# Reshaping a nanobody against ClpB

The target is the gammaproteobacterial Clp protease ClpB, represented here by a sequence that may be just one domain. The binding site is mostly helical, with leucines lying among polar and charged side chains and a proline-containing loop alongside.

Target sequence: MAGPVVDLDVSDLEPPEPLLRTLAALKQLPEGHYLRMIHRMKPHLLYEHLPDLGFLADTREGRDGRCEVYLWREGDAAAAQAASQASAGLPPWRE

Starting nanobody: EVQLVESGGGVVQPGGSLRLSCVASRILDPLNIMAWYRQTPGNQRDWLATILGKGAADYADSVKGRFTVSRDNAKNTVYLQMNSLRPEDTALYYCRDVPGNYWGQGTLVTVSS

Numbering runs sequentially along each chain, rather than following an antibody scheme. Every structure and binding change below is computed, not measured.

At the start, the binder's CDR1 loop sets Leu31 and Ile33 against the target's helices, and CDR2 lies along target Leu45, Glu48, His49 and Asp52. CDR3 and framework Trp47 meet the region from target Pro15 to Leu20. Each variant is made from, and compared with, the best design so far: the incumbent.

## Leu31Asn + Ala56Ser + Ala57Ile

Does this trio improve binding, or is it a liability? Prediction: it's a major liability.

Binder Leu31 rests against target His49 and Leu53, Ala56 meets Glu48, and Ala57 grazes His44 and Leu45. The variant has no reliable docked structure. Polar asparagine may be a poor partner for Leu53, but the substitutions can't be judged separately. The starting design stays.

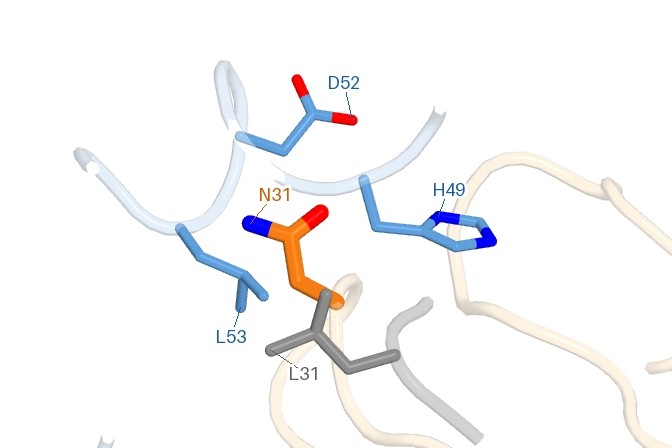
Leu31Asn near target His49, Asp52 and Leu53, with the old side chain in gray, the new in orange and target residues in blue. Throughout, dashed lines are the polar contacts of just the one model drawn; the text goes by what most predictions agree on, which may be fewer bonds.

## Arg96Ser

True or false: Arg96Ser would favor binding. Prediction: false; it would strongly disfavor it.

In CDR3, Arg96 forms a salt bridge with target Glu17. Serine is short and uncharged, and the complex can no longer be placed with confidence. The starting interface probably leans on that charge pair, so arginine stays.

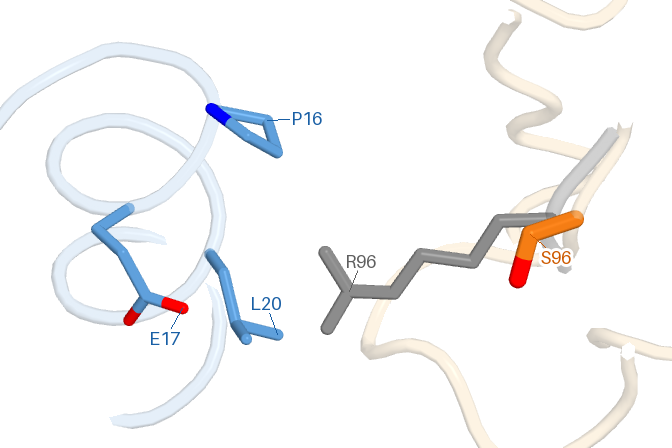
Arg96Ser beside target Pro16, Glu17 and Leu20.

## Ile33Leu

Does Ile33Leu make the binder stickier? Prediction: no, about equally sticky.

Binder Ile33 touches target Leu19. Leucine keeps that contact and reaches Leu20, which binder Pro99 now meets too. Either isomer seems to suit this greasy surface, and the added contacts bring no clear benefit. The incumbent is unchanged.

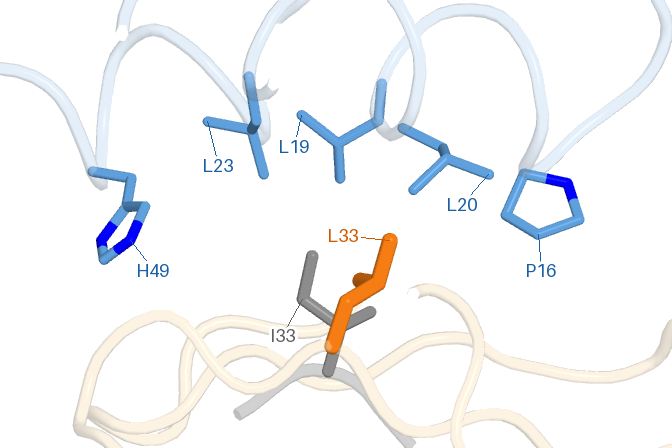
Ile33Leu among target Leu19, Leu20 and Leu23.

## Pro30Arg + Ile33Leu

Is this pair a help or a liability? Prediction: it's a liability.

Neither proline nor arginine at binder position 30 holds a steady contact, and Leu33 trades target Leu19 for Leu20. Binder Leu31, Thr50 and Ala56 lose target Leu53, Leu45 and Glu48, respectively. Since Ile33Leu alone is neutral, Arg30 is the likely cause in this setting, perhaps because removing proline loosens CDR1. The pair is dropped.

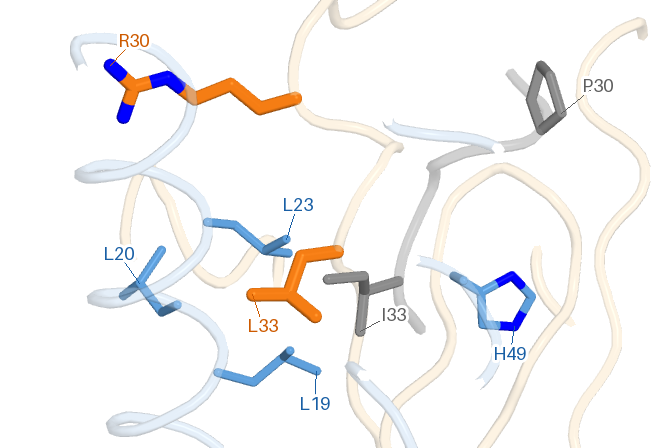
Pro30Arg + Ile33Leu, with target Leu19, Leu20, Leu23 and His49.

## Leu31Phe + Leu52Gly

True or false: these substitutions would favor binding. Prediction: false; they would weaken it greatly.

Binder Leu31 and Leu52 both touch target His49, and they also cover Leu53 and Leu45, respectively. No dependable pose emerges for the variant. Glycine could leave a hole in the CDR2 surface, which makes this a poor test of phenylalanine. Neither is kept.

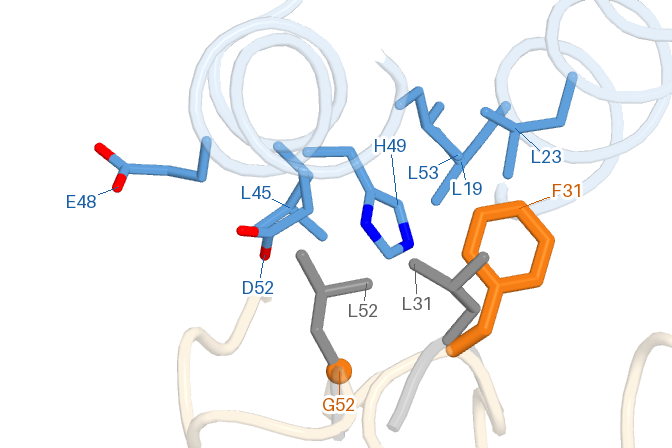
Leu31Phe + Leu52Gly laid onto the incumbent's pose, near target Leu45, His49 and Leu53.

## Leu31Met + Leu52Asp + Val98Gly

Do these changes make the binder stickier? Prediction: no, far less sticky.

Besides altering the same two binder leucines, this removes Val98's side chain from target Pro16 and Leu20. The docking becomes uncertain. A charge beside Leu45 and lost hydrophobic bulk in CDR3 are both plausible costs, and the starting design holds.

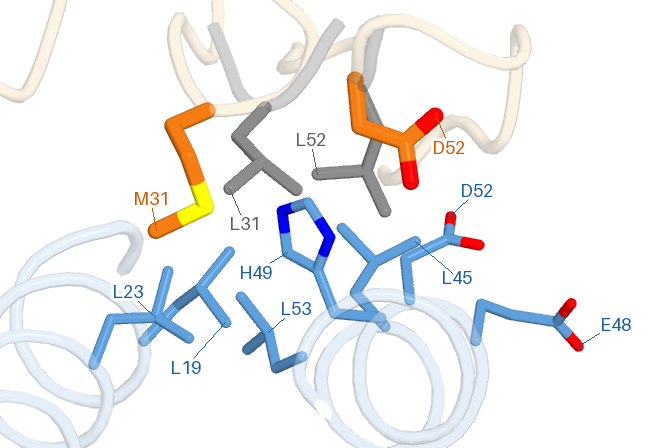
Leu31Met + Leu52Asp laid onto the incumbent's pose, by target Leu45, His49 and Leu53.

## Thr50Ser + Leu52Arg + Val98Leu

Does this combination improve binding, or is it a liability? Prediction: it's a severe liability.

Binder Thr50 and Leu52 share target Leu45, while Val98 covers Pro16 and Leu20. The model finds no convincing arrangement for their replacements. Arginine is the most drastic change chemically, though the other two may contribute. All are discarded.

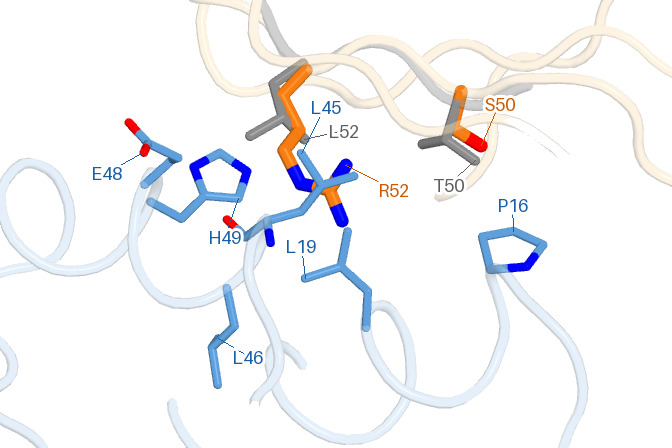
Thr50Ser + Leu52Arg laid onto the incumbent's pose, around target Pro16, Leu45 and His49.

## Leu52Trp + Arg96Val

True or false: this pair would favor binding. Prediction: false; it would sharply disfavor it.

A bulky ring replaces the binder leucine on target Leu45 and His49, and valine cannot form the salt bridge to Glu17. No trustworthy pose results. Losing Arg96 is already costly on its own, so little can be inferred about tryptophan. The incumbent stands.

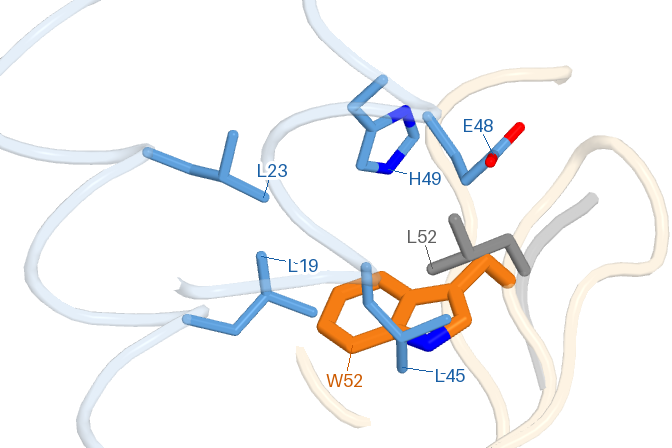
Leu52Trp laid onto the incumbent's pose, near target Leu19, Leu45 and His49.

## Leu31Trp + Ile33Leu + Gly53Ala

Does this trio make the binder stickier? Prediction: yes, much stickier.

Where binder Leu31 touched target His49 and Leu53, Trp31 spreads across Leu23, Leu26, Lys27, Leu53 and Phe55. Its broad ring suits those nonpolar surfaces, including lysine's hydrocarbon stem. Binder Leu33 covers Leu19 and Leu20, while Ala53 only brushes His49.

The neighbors adjust too. Binder Pro30's backbone hydrogen-bonds to target His49, Lys54 also meets His49, and Leu52 reaches Leu19. Binder Thr50 and Asp58 leave Leu45, and Lys54 loses its salt bridge to Asp52. Tryptophan looks like the main contributor, but it is not isolated here. All three substitutions enter the new incumbent.

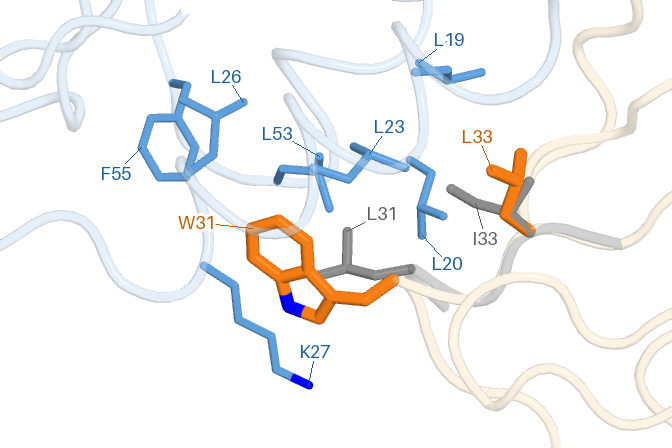
Leu31Trp + Ile33Leu, with the old binder laid onto the new pose, among target Leu19, Leu20, Leu23, Leu26, Lys27, Leu53 and Phe55.

## Leu52Arg

Is Leu52Arg an improvement or a liability? Prediction: it's a large liability.

Binder Leu52 now nestles against target Leu19, Leu45 and His49. Arginine alone is enough to leave the docking unresolved, probably because a long, charged side chain fits badly between these leucines. Leu52 stays.

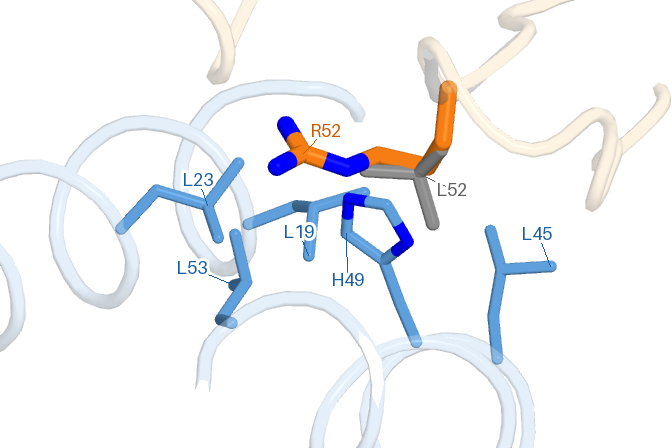
Leu52Arg laid onto the incumbent's pose, facing target Leu19, Leu45 and His49.

## Lys54Asn

True or false: Lys54Asn would favor binding. Prediction: true.

In CDR2, Lys54 lies against target His49 and Asp52 without a salt bridge. Asparagine keeps His49 and hydrogen-bonds to the backbone of Glu48. Binder Leu33 gains target Leu23, Thr50 gains Pro16 and Asp58 regains Leu45, while Leu52 slips off Leu19. A compact amide may let the loop sit better than an unpaired lysine does. This becomes the incumbent.

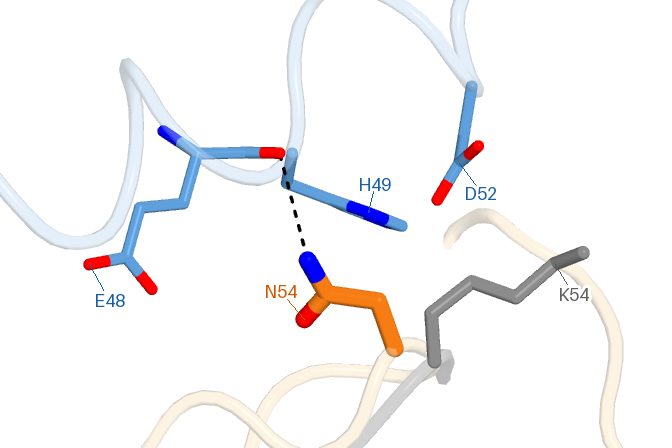
Lys54Asn next to target Glu48, His49 and Asp52.

## Trp31Asn

Does Trp31Asn make the binder stickier? Prediction: no, much less sticky.

Binder Asn31 hydrogen-bonds to target His49 but abandons the whole patch that tryptophan covered. Binder Pro30 and Asn54 lose His49, and Leu33 loses Leu20. Renewed contacts from Thr50 to Leu45 and Arg96 to Glu17 don't compensate. This single substitution supports Trp31 as a hydrophobic anchor, and tryptophan stays.

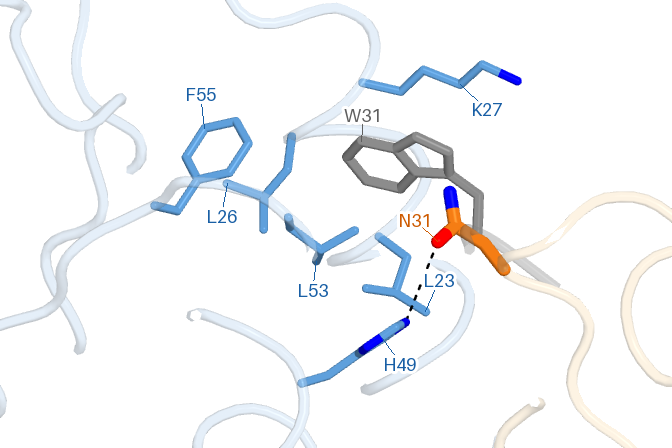
Trp31Asn with target Leu23, Leu26, Lys27, His49, Leu53 and Phe55.

## Asp58Ile

Does Asp58Ile improve binding, or is it a liability? Prediction: it's a serious liability.

At this CDR2 position, aspartate and isoleucine both touch target Leu45, and nothing else in the contacts changes. They don't explain the result, which is a warning that making a leucine's neighbor greasier need not help. Asp58 is retained.

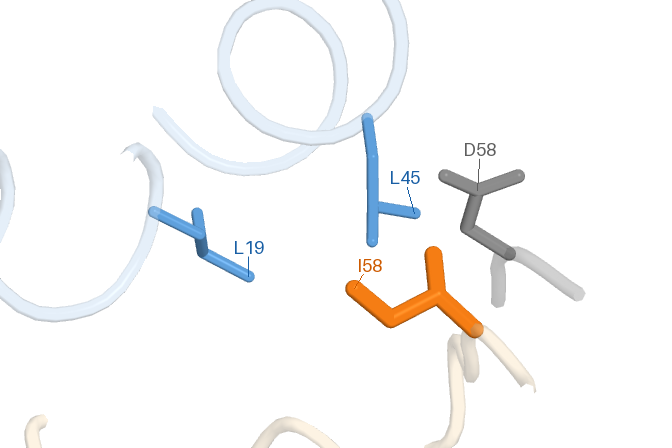
Asp58Ile near target Leu19 and Leu45.

## Pro30Arg + Ala56Gly

True or false: this pair would favor binding. Prediction: true.

Binder Arg30 keeps the backbone hydrogen bond to target His49, adds one to Asp52's backbone and lies against Leu53. Ala56 only skimmed target Leu45 and Glu48, and Gly56 skims just Leu45. Binder Leu52 recovers Leu19, while Asp58 leaves Leu45.

Arg30 found no steady partner earlier, so the remodeled CDR1 may be what brings it within reach. Glycine's share of the gain is unknown. Both are carried forward.

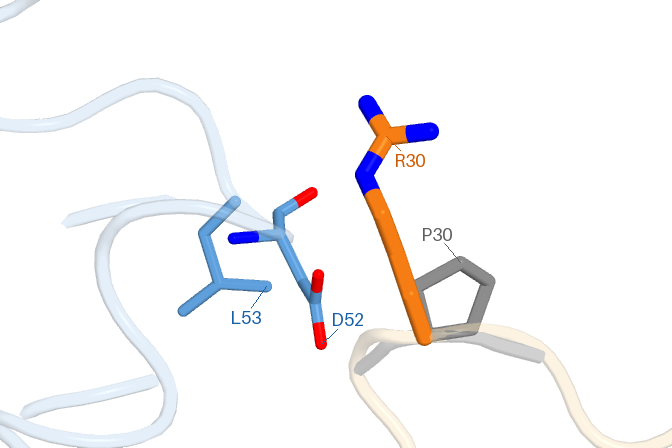
Pro30Arg alongside target Asp52 and Leu53.

## Leu33His

Does Leu33His make the binder stickier? Prediction: no, far less sticky.

Binder Leu33 sits among target Leu19, Leu20 and Leu23. Histidine keeps only Leu23 and picks up His49. Binder Trp31 loses Leu23, and Thr50 and Val98 lose Pro16, although Trp47 gains Pro16 and Arg96 pairs with Glu17. A polar ring apparently disrupts a cluster that accepts aliphatic side chains. Leucine remains.

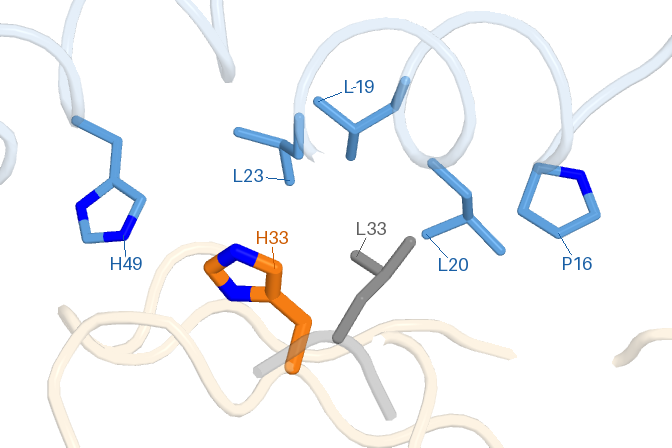
Leu33His among target Leu19, Leu20, Leu23 and His49.

## Leu52Phe

Is Leu52Phe a help or a liability? Prediction: it's a major liability.

Binder Phe52 keeps leucine's contacts with target Leu19, Leu45 and His49 and adds Leu23 and Leu46. Binder Asn54 gains hydrogen bonds to His49 and Asp52, Arg96 bridges to Glu17, and Leu33 loses Leu20. This richer set of contacts doesn't account for the drop, though the ring may crowd a space sized for leucine. The incumbent holds.

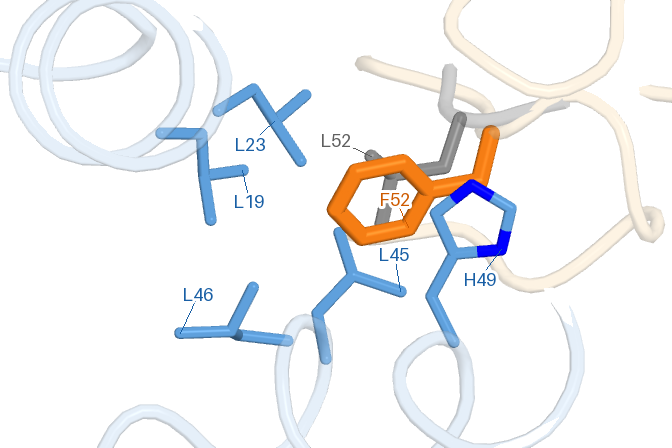
Leu52Phe against target Leu19, Leu23, Leu45, Leu46 and His49.

## Arg30Lys

True or false: Arg30Lys would favor binding. Prediction: false; binding would be about the same.

Binder Lys30 preserves the backbone bond to target His49 and the contact with Leu53, but not the bond to Asp52's backbone. That bond therefore seems dispensable, and a long side chain lying on Leu53 may be enough. Arg30 stays.

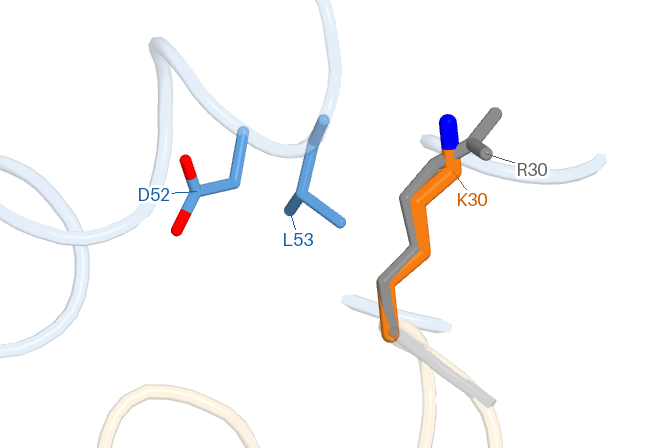
Arg30Lys beside target Asp52 and Leu53.

## Arg30Pro + Trp31Leu + Asn54Lys

Does restoring these starting residues make the binder stickier? Prediction: no, much less sticky.

Binder Pro30 has no stable contact, Leu31 reaches only target Lys27 and Leu53, and Leu33 loses Leu23. Lys54 forms its salt bridge with Asp52 again, but that doesn't rescue the variant. The smaller CDR1 footprint is a likely cause, although the reversions are not separated. None is kept.

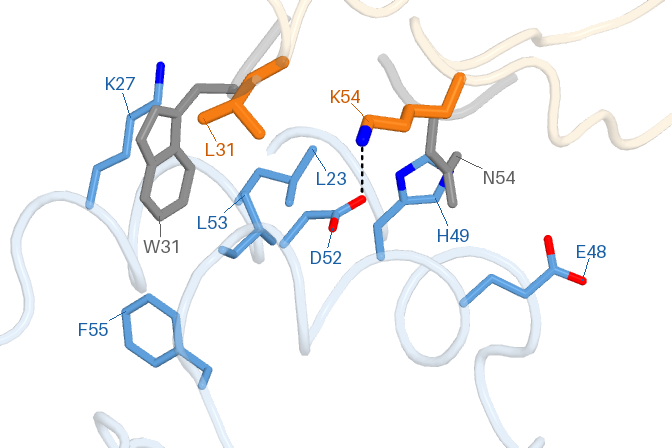
Trp31Leu + Asn54Lys with target Leu23, Lys27, His49, Asp52, Leu53 and Phe55.

## The best design

The best design carries Pro30Arg + Leu31Trp + Ile33Leu + Gly53Ala + Lys54Asn + Ala56Gly. It is predicted to bind far better than the starting nanobody, with a confidently modeled interface.

Final sequence: EVQLVESGGGVVQPGGSLRLSCVASRILDRWNLMAWYRQTPGNQRDWLATILANGGADYADSVKGRFTVSRDNAKNTVYLQMNSLRPEDTALYYCRDVPGNYWGQGTLVTVSS

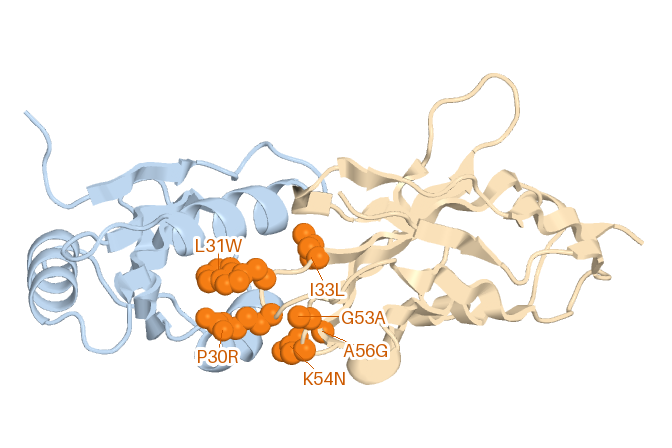
The final complex, with the target in pale blue, the binder in pale orange and side chains that differ from the start as orange spheres.

## What this target wants

The predictions favor a hydrophobic center built on binder positions 31, 33 and 52. Position 31 does best with tryptophan, spanning target Leu23, Leu26, Lys27, Leu53 and Phe55. Position 33 suits an aliphatic side chain against Leu19, Leu20 and Leu23. Position 52 prefers leucine, against Leu19, Leu45 and His49, and every variant replacing it fares far worse.

Around that center, the models favor arginine or lysine at binder position 30 once Trp31 and its accompanying changes are present, and asparagine at 54 beside target His49. Binder Trp47, Thr50, Val98 and Pro99 cover target Pro15, Pro16 and Leu20, though none is tested alone. Asp58 is worth keeping, as is Arg96, which matters in the starting design even though its salt bridge is absent from the final interface.

The predictions argue against polar or charged side chains in the center, aromatic bulk at position 52 and isoleucine at 58. They also caution against chasing extra contacts or salt bridges when the price is a disturbed fit against the target's leucines.